Designing a helical minibinder against an HSP90-like ATPase domain

The site posed a problem of mixed chemistry: its helices presented greasy side chains among charged and amide groups, so a binder had to cover the former without stranding the latter. The target was a histidine kinase/HSP90-like ATPase domain-containing protein from Streptosporangiaceae. All structures and outcomes here were predicted by a model, and none was verified by measurement.

Target sequence: MTGISDRHWPITTDLGALRGHVYSHAAMAGLSGERLDNLLIAANEAAINVLEHGGGYGTLSMRRDGSFLTVEVADNVGKLSPQDALRSRPATGASRGFGLWLMGELCDQVDIHQDGGGSRVCLSMRLNGP

Starting binder: MRLLSFAELKKKYGPFLIADALWRLYQEIREEAEKGEGEDEDESDEVIEERILRRLQEILEEMAEEEAQ

Predicted structure:
């Protein structure tokens, strides 16, 4: 257990509660200001993607990997692919591409992984910077 | 109205209101698609993005007015 940064929450329509968890745990990990705001918005977008396009069931977790804080949003449908993270950088189609584009604008890194039963969107922010 | 960029909206309204507004926006888009009123046409990415940002700004202005009352 790496302390307060390793937490898991189910994704529900109570996005306010989820945002509160992300905000407080990211702040405790040392993220602040605009960068904390950005991660909160990006995590919100990823959670919405699960509710609207990922079958409605998923989890949000947070972990710290050295100097990075990562929010991971997992679904059990697997429609998002690694290529979606690479190709979201201009939006295509209204709702389909906008959220992914926004995540890429707000986070230091966005990765998408597929494993058998679902997709995982990983939103990463550097914790120590000048 | 003057269309603000996402960065300008974020500065003006803050992250929590932006997040709430985005949720409302996507629900509207879903409802329009279910009624066949969505974006079925061949529109450029720029036109689509502008429409999304304009609607997001409208929602944020409505929410801010509600909080001021």
């Amino acid at each position: 257990m790496t302390g307060i940064s390793d937490r898991h929450w189910p994704i529900t329509t109570d996005l306010g509660a989820l945002r509160g968890h992300v905000y407080s745990h990211a702040a405790m990990a040392g993220l602040s200001g605009e960068r904390l705001d950005n991660l909160l918005i990006a995590a919100n977008e990823a959670a919405i993607n699960v509710l609207e396009h990922g079958g409605g069931y998923g989890t949000l977790s947070m972990r710290r990997d050295g100097s990075f804080l990562t929010v991971e949003v997992a679904d059990n449908v697997g429609k998002l692919s690694p290529q979606d993270a690479l190709r979201s950088r201009p939006a295509t189609g209204a709702s389909r591409g906008f959220g992914l584009w926004l995540m890429g604008e707000l986070c230091d890194q966005v990765d998408i992984h597929q494993d058998g039963g679902g997709s995982r969107v990983c939103l990463s922010m550097r914790l120590n910077g000048p | 109205m003057r269309l603000l960029s996402f960065a300008e909206l974020k500065k003006k309204y803050g992250p929590f209101l932006i997040a709430d507004a985005l949720w409302r926006l996507y629900q509207e888009i879903r409802e329009e698609a279910e009624k066949g009123e969505g974006e079925d046409e061949d529109e450029s990415d720029e036109v689509i993005e502008e429409r999304i940002l304009r609607r997001l700004q409208e929602i944020l202005e409505e929410m801010a007015e509600e909080e001021a009352q």

The binder laid its second helix along the site, flanked by its first and third. Each design carried two substitutions and was compared with the template, the best binder so far, initially the starting sequence.

The first design changed proline 15 to tyrosine and isoleucine 52 to tyrosine. The proline, in helix 2, had rested on target Asp37 and Ile41, and the isoleucine, in helix 3, on Ala94 and Phe98. The modelled interface deteriorated sharply. No reliable placement emerged, perhaps because one or both rings were too bulky.

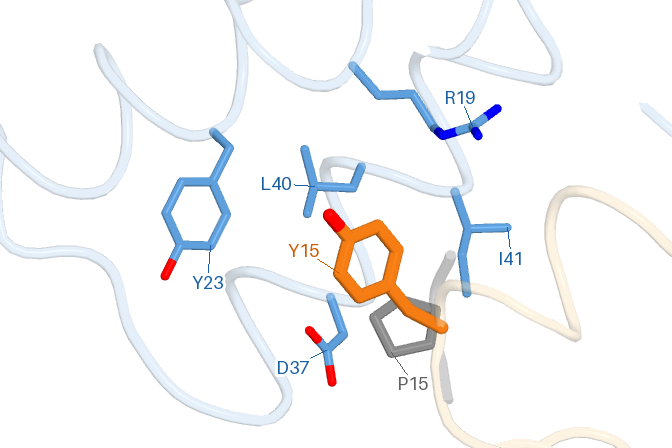
Proline 15 to tyrosine near Asp37, Leu40 and Ile41, with the old side chain gray, the new one orange and target residues blue. Dashes in these pictures mark polar contacts in a single prediction; the text goes by what most predictions agree on, which may be fewer bonds.

Next came isoleucine 18 to phenylalanine and tyrosine 26 to glutamine, both in helix 2. The isoleucine had touched target Ile41, while the tyrosine hydrogen-bonded to Glu45 and lay against Ile48. This design was far inferior by the score. The model could not dock it with confidence, leaving the cause unclear.

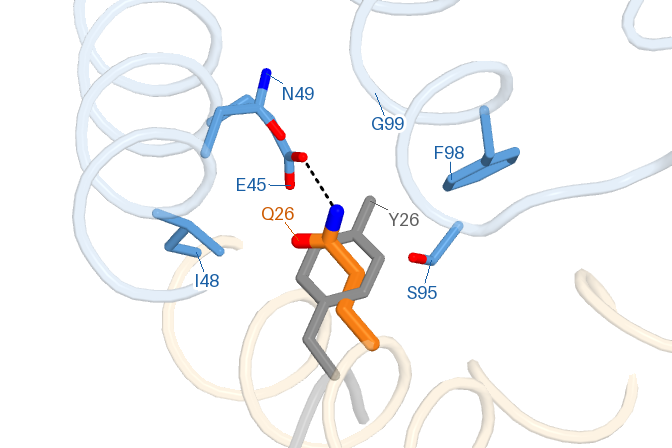
Tyrosine 26 to glutamine near target Glu45, Ile48 and Phe98.

Leucine 22 to glutamate and tryptophan 23 to phenylalanine altered the middle of that helix. The leucine had met target Glu45, and the tryptophan had spanned Leu15, Ile48, Leu51 and Glu52. The modelled interface deteriorated greatly, again without a dependable pose. Repulsion from Glu45 or the smaller ring could have been responsible.

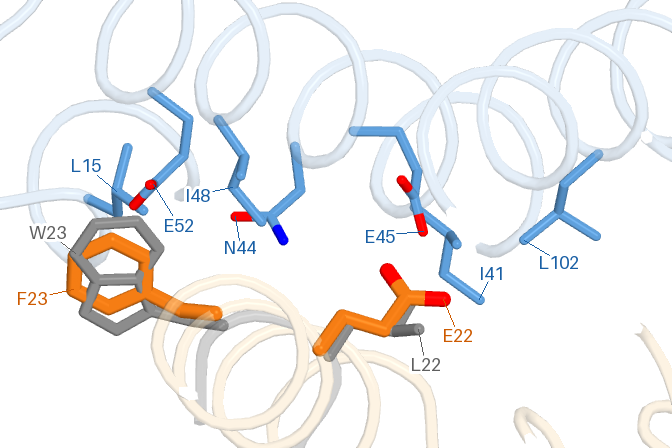
Leucine 22 to glutamate and tryptophan 23 to phenylalanine near target Leu15, Glu45 and Ile48.

Phenylalanine 16 to asparagine was paired with glutamate 41 to proline. The phenylalanine, early in helix 2, had leaned on target Tyr23 and Leu40; the glutamate sat in a loop without lasting target contact. The modelled interface improved greatly, and this became the template. The asparagine hydrogen-bonded to target Arg19, and binder Pro15 gained contact with Leu40. An amide may have suited the arginine's surroundings, though the new proline, still off the target, could have helped by stiffening its loop.

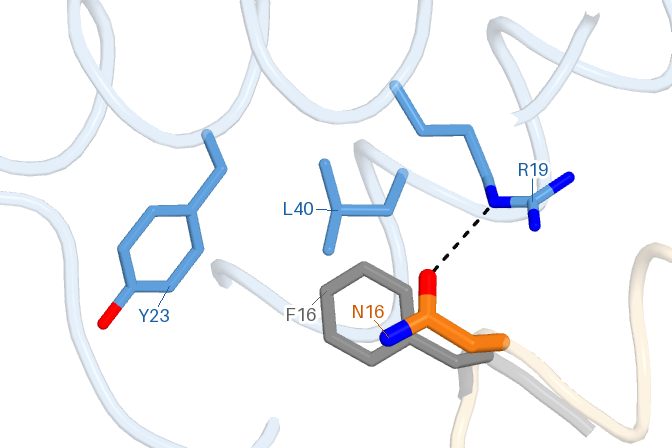
Phenylalanine 16 to asparagine near target Arg19, Tyr23 and Leu40.

Aspartate 20 to glutamine and tyrosine 26 to phenylalanine followed. The aspartate, in helix 2, had formed a salt bridge with target Arg19; the tyrosine bonded to Glu45 and now also touched Ser95 and Phe98. By the score, the result was much inferior. Glutamine only grazed Arg19, and phenylalanine kept Ile48 but had no hydroxyl for Glu45. Losing both polar links probably hurt.

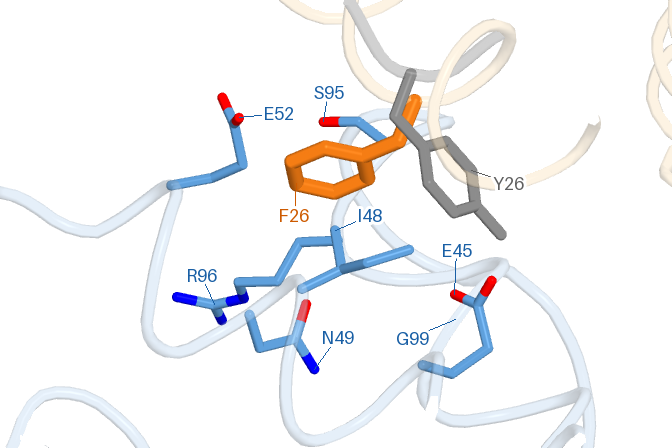
Tyrosine 26 to phenylalanine near target Glu45, Ile48 and Ser95.

Another design combined proline 15 to leucine with tyrosine 26 to asparagine. The proline had covered target Asp37, Leu40 and Ile41, and the tyrosine had engaged Glu45 and its neighbors. The modelled interface deteriorated markedly. Leucine lost Asp37, while asparagine kept the Glu45 bond but left Ser95 and Phe98. Binder Ala19 also lost its backbone hydrogen bond to target Asn44, suggesting an unseated helix.

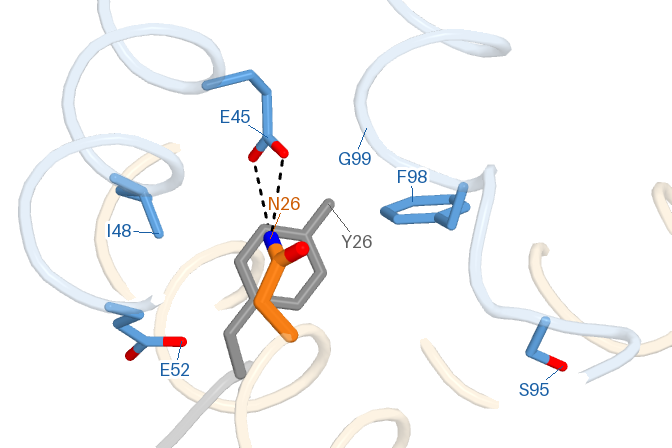
Tyrosine 26 to asparagine near target Glu45, Ile48 and Phe98.

Leucine 22 to valine and tryptophan 23 to tyrosine replaced a residue only lightly touching the target and the broad ring over its Leu15, Ile48 and Leu51. The design scored as far inferior. Valine packed against Glu45 and Leu102, and tyrosine hydrogen-bonded to Glu52, but neither Leu15 nor Leu51 was reached. The new bond apparently could not repay the lost hydrophobic cover and the Asn44 backbone bond, which also disappeared.

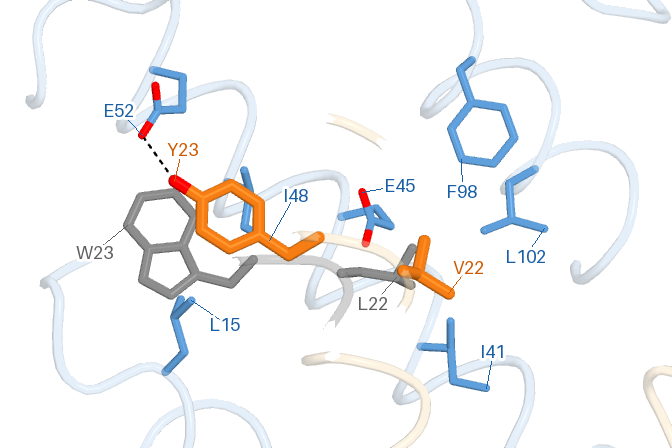
Leucine 22 to valine and tryptophan 23 to tyrosine near target Leu15, Ile48, Glu52 and Leu102.

Alanine 19 to leucine came with aspartate 45 to serine. The alanine, in helix 2, had nestled against target Arg19 and Asn44; the aspartate, in helix 3, had brushed the loop around Arg89. A large deterioration of the modelled interface followed. Serine made no lasting contact. Leucine reached Ile41, but the backbone bond to Asn44 and binder Asn16's bond to Arg19 vanished, as though the extra bulk had propped the helix away.

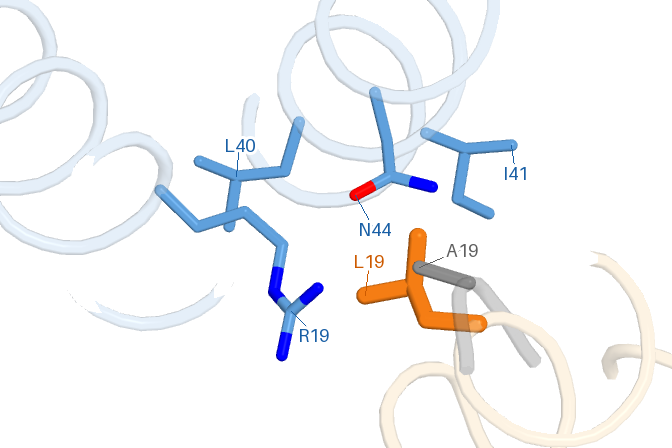
Alanine 19 to leucine near target Arg19, Ile41 and Asn44.

Lysine 10 to arginine was tested with asparagine 16 to methionine. The lysine, in helix 1, had paired with target Glu34, hydrogen-bonded to Asn38 and touched Ile41; the asparagine had bonded to Arg19. This was greatly inferior by the score. Arginine preserved the lysine's interactions, whereas methionine merely lay against Arg19, making the lost hydrogen bond the likelier cause.

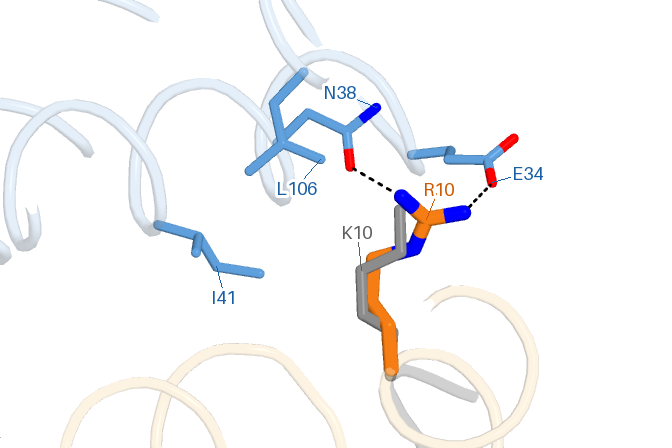
Lysine 10 to arginine near target Glu34, Asn38 and Ile41.

Proline 15 to leucine returned, with isoleucine 29 to lysine. The proline had sat on target Asp37, Leu40 and Ile41, and the isoleucine, in helix 2, had skimmed Ala94 and Ser95. The modelled interface deteriorated substantially. Leucine again lost Asp37, lysine found no stable partner, and binder Glu49 lost a salt bridge to target Arg89. The repeat cast suspicion on the leucine without isolating it.

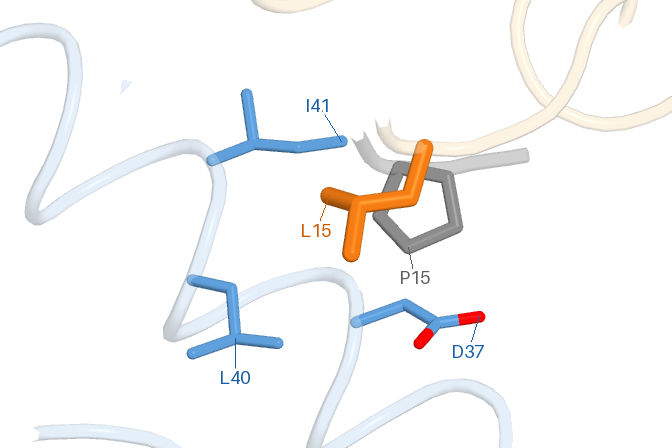
Proline 15 to leucine near target Asp37, Leu40 and Ile41.

Phenylalanine 6 to arginine and proline 15 to threonine changed two residues that shared target Ile41; the phenylalanine, in helix 1, also touched Leu102. The score rated this far inferior. The binder adopted a different pose, with neither new residue holding the target. Putting charge against a greasy patch plausibly contributed.

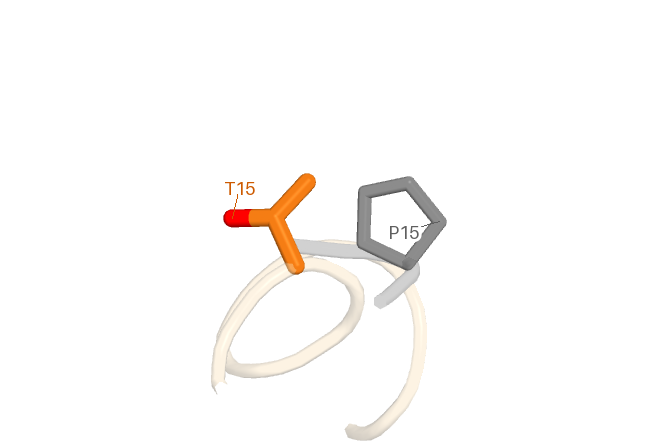
Proline 15 to threonine, with the old binder overlaid on the new pose and no target residue near enough to draw.

Lysine 10 to asparagine and asparagine 16 to aspartate altered the partners of target Glu34 and Arg19, respectively. The modelled interface deteriorated steeply. Aspartate formed a salt bridge with Arg19, but the short, neutral residue at 10 retained only Asn38. Binder Trp23 also slipped off target Leu15 and Leu51, so the new ion pair seemed unable to offset wider losses.

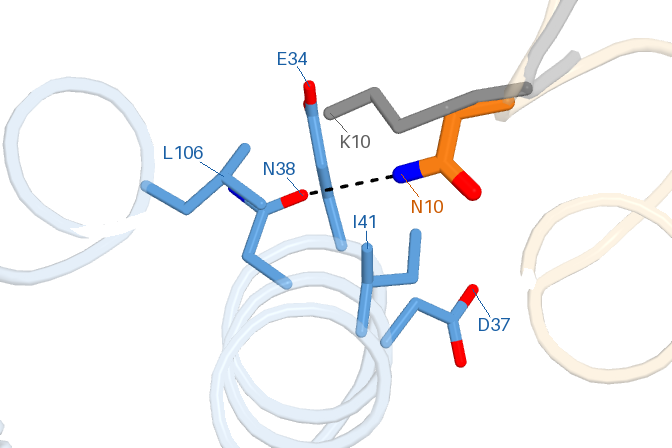
Lysine 10 to asparagine near target Glu34, Asn38 and Ile41.

Isoleucine 29 to tyrosine and glutamate 39 to alanine involved a helix residue and a loop residue that both grazed target Ala94. The modelled interface was essentially unchanged, and the template stayed. Tyrosine settled on Ala94 and Ser95, while alanine brushed Ala94 and Arg96, suggesting a tolerant edge.

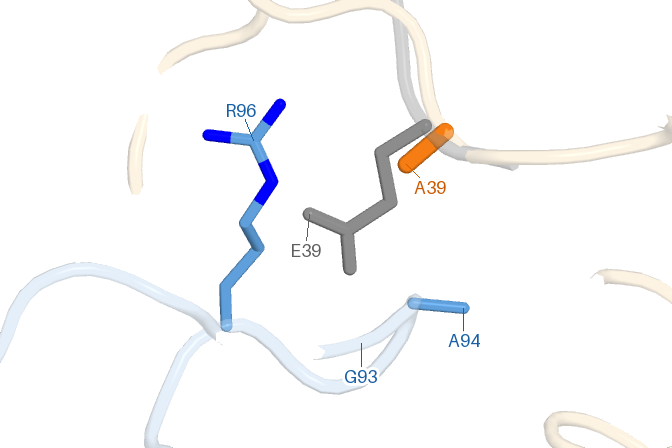
Glutamate 39 to alanine near target Gly93, Ala94 and Arg96.

Asparagine 16 to alanine and tyrosine 26 to arginine replaced the hydrogen-bonding partners of target Arg19 and Glu45. The design was inferior by a wide margin in the score. The arginine bridged Glu45 and Glu52 and bonded to Asn49, but alanine scarcely reached target Arg19. Binder Asp20 lost its salt bridge there too, and the Asn44 backbone bond broke, losses that probably outweighed the gains.

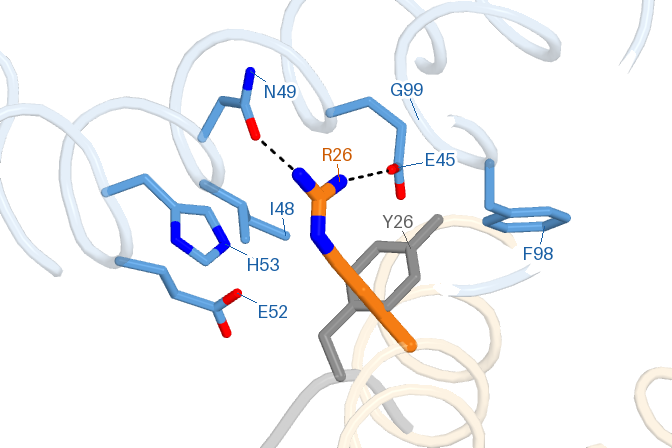
Tyrosine 26 to arginine near target Glu45, Asn49 and Glu52.

Tyrosine 26 to histidine was combined with glutamate 49 to methionine. The tyrosine had bonded to target Glu45 and touched Ile48, Ser95 and Phe98; the glutamate, in helix 3, had paired with Arg89. The modelled interface improved, and this became the template. Histidine kept Glu45 and Ile48, methionine packed against Pro90, Phe98 and Trp101, and binder Leu22 gained contact with target Phe98. Covering that aromatic patch may have been worth more than the salt bridge, though either substitution could have contributed.

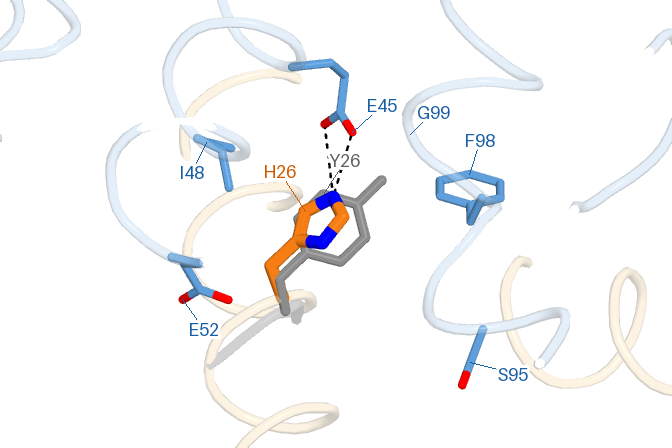
Tyrosine 26 to histidine near target Glu45, Ile48 and Phe98.

Proline 15 to alanine accompanied glutamate 43 to leucine. The proline had touched target Asp37 and Ile41, while the glutamate lay in a loop with no persistent contact. The score was about level, so neither was carried forward. Alanine kept both contacts and leucine made none, suggesting that compactness mattered more at 15 than the proline ring itself.

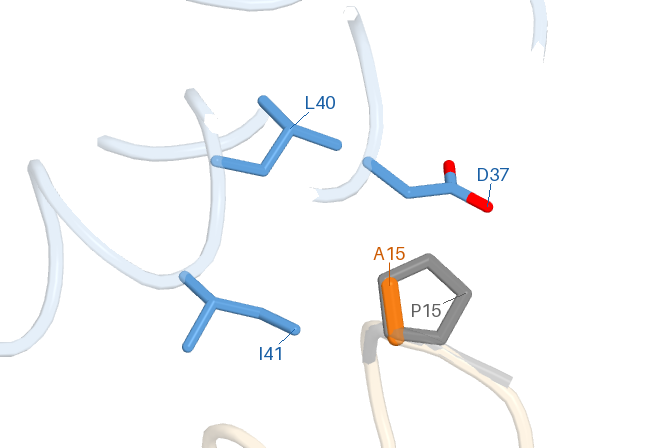
Proline 15 to alanine near target Asp37, Leu40 and Ile41.

Alanine 19 to histidine was paired with aspartate 45 to methionine. The alanine had fitted against target Arg19 and Asn44, and the aspartate against Arg89. The modelled interface deteriorated severely. Methionine added Pro90 and histidine added Ile41, but the Asn44 backbone bond broke, and binder Pro15 and Asn16 lost their holds. As with leucine, crowding at 19 was the likely cause, although position 45 changed both times.

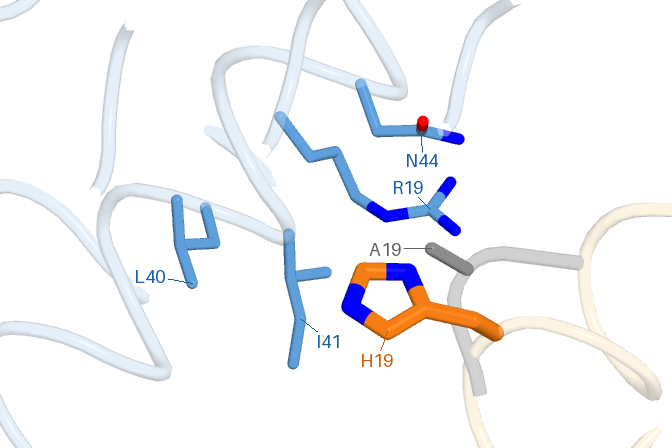
Alanine 19 to histidine near target Arg19, Ile41 and Asn44.

The best design overall carried phenylalanine 16 to asparagine, glutamate 41 to proline, tyrosine 26 to histidine and glutamate 49 to methionine. It was far superior to the start by the score, with a confidently predicted interface.

Final binder: MRLLSFAELKKKYGPNLIADALWRLHQEIREEAEKGEGEDPDESDEVIMERILRRLQEILEEMAEEEAQ

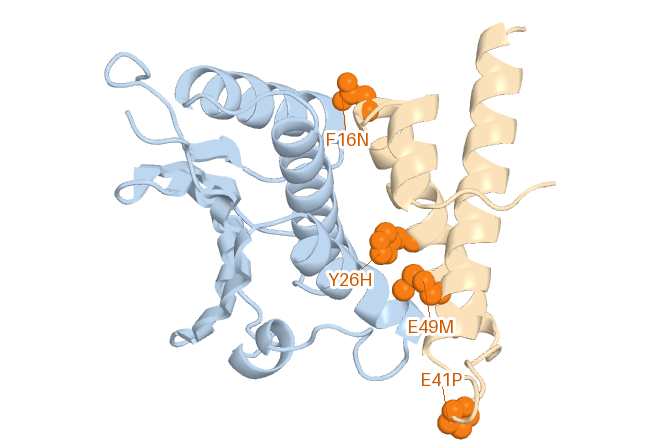
The final complex, with the target pale blue, the binder pale orange and side chains differing from the start as orange spheres.

Although no substitution was tested alone, the predictions favored hydrophobic cover from binder Phe6 over target Ile41 and Leu102, Trp23 over Leu15, Ile48 and Leu51, and Leu22, Met49 and Ile52 around Phe98. They favored polar partners in between: binder Lys10 for target Glu34 and Asn38, Asn16 and Asp20 for Arg19, and a hydrogen-bonding ring at 26 for Glu45. Compact residues suited binder positions 15 and 19, where the backbone approached target Asn44. They disfavored bulk at those two positions, a smaller ring at 23, charge at 6 or 22, and new salt bridges gained at the expense of the contacts seating helix 2.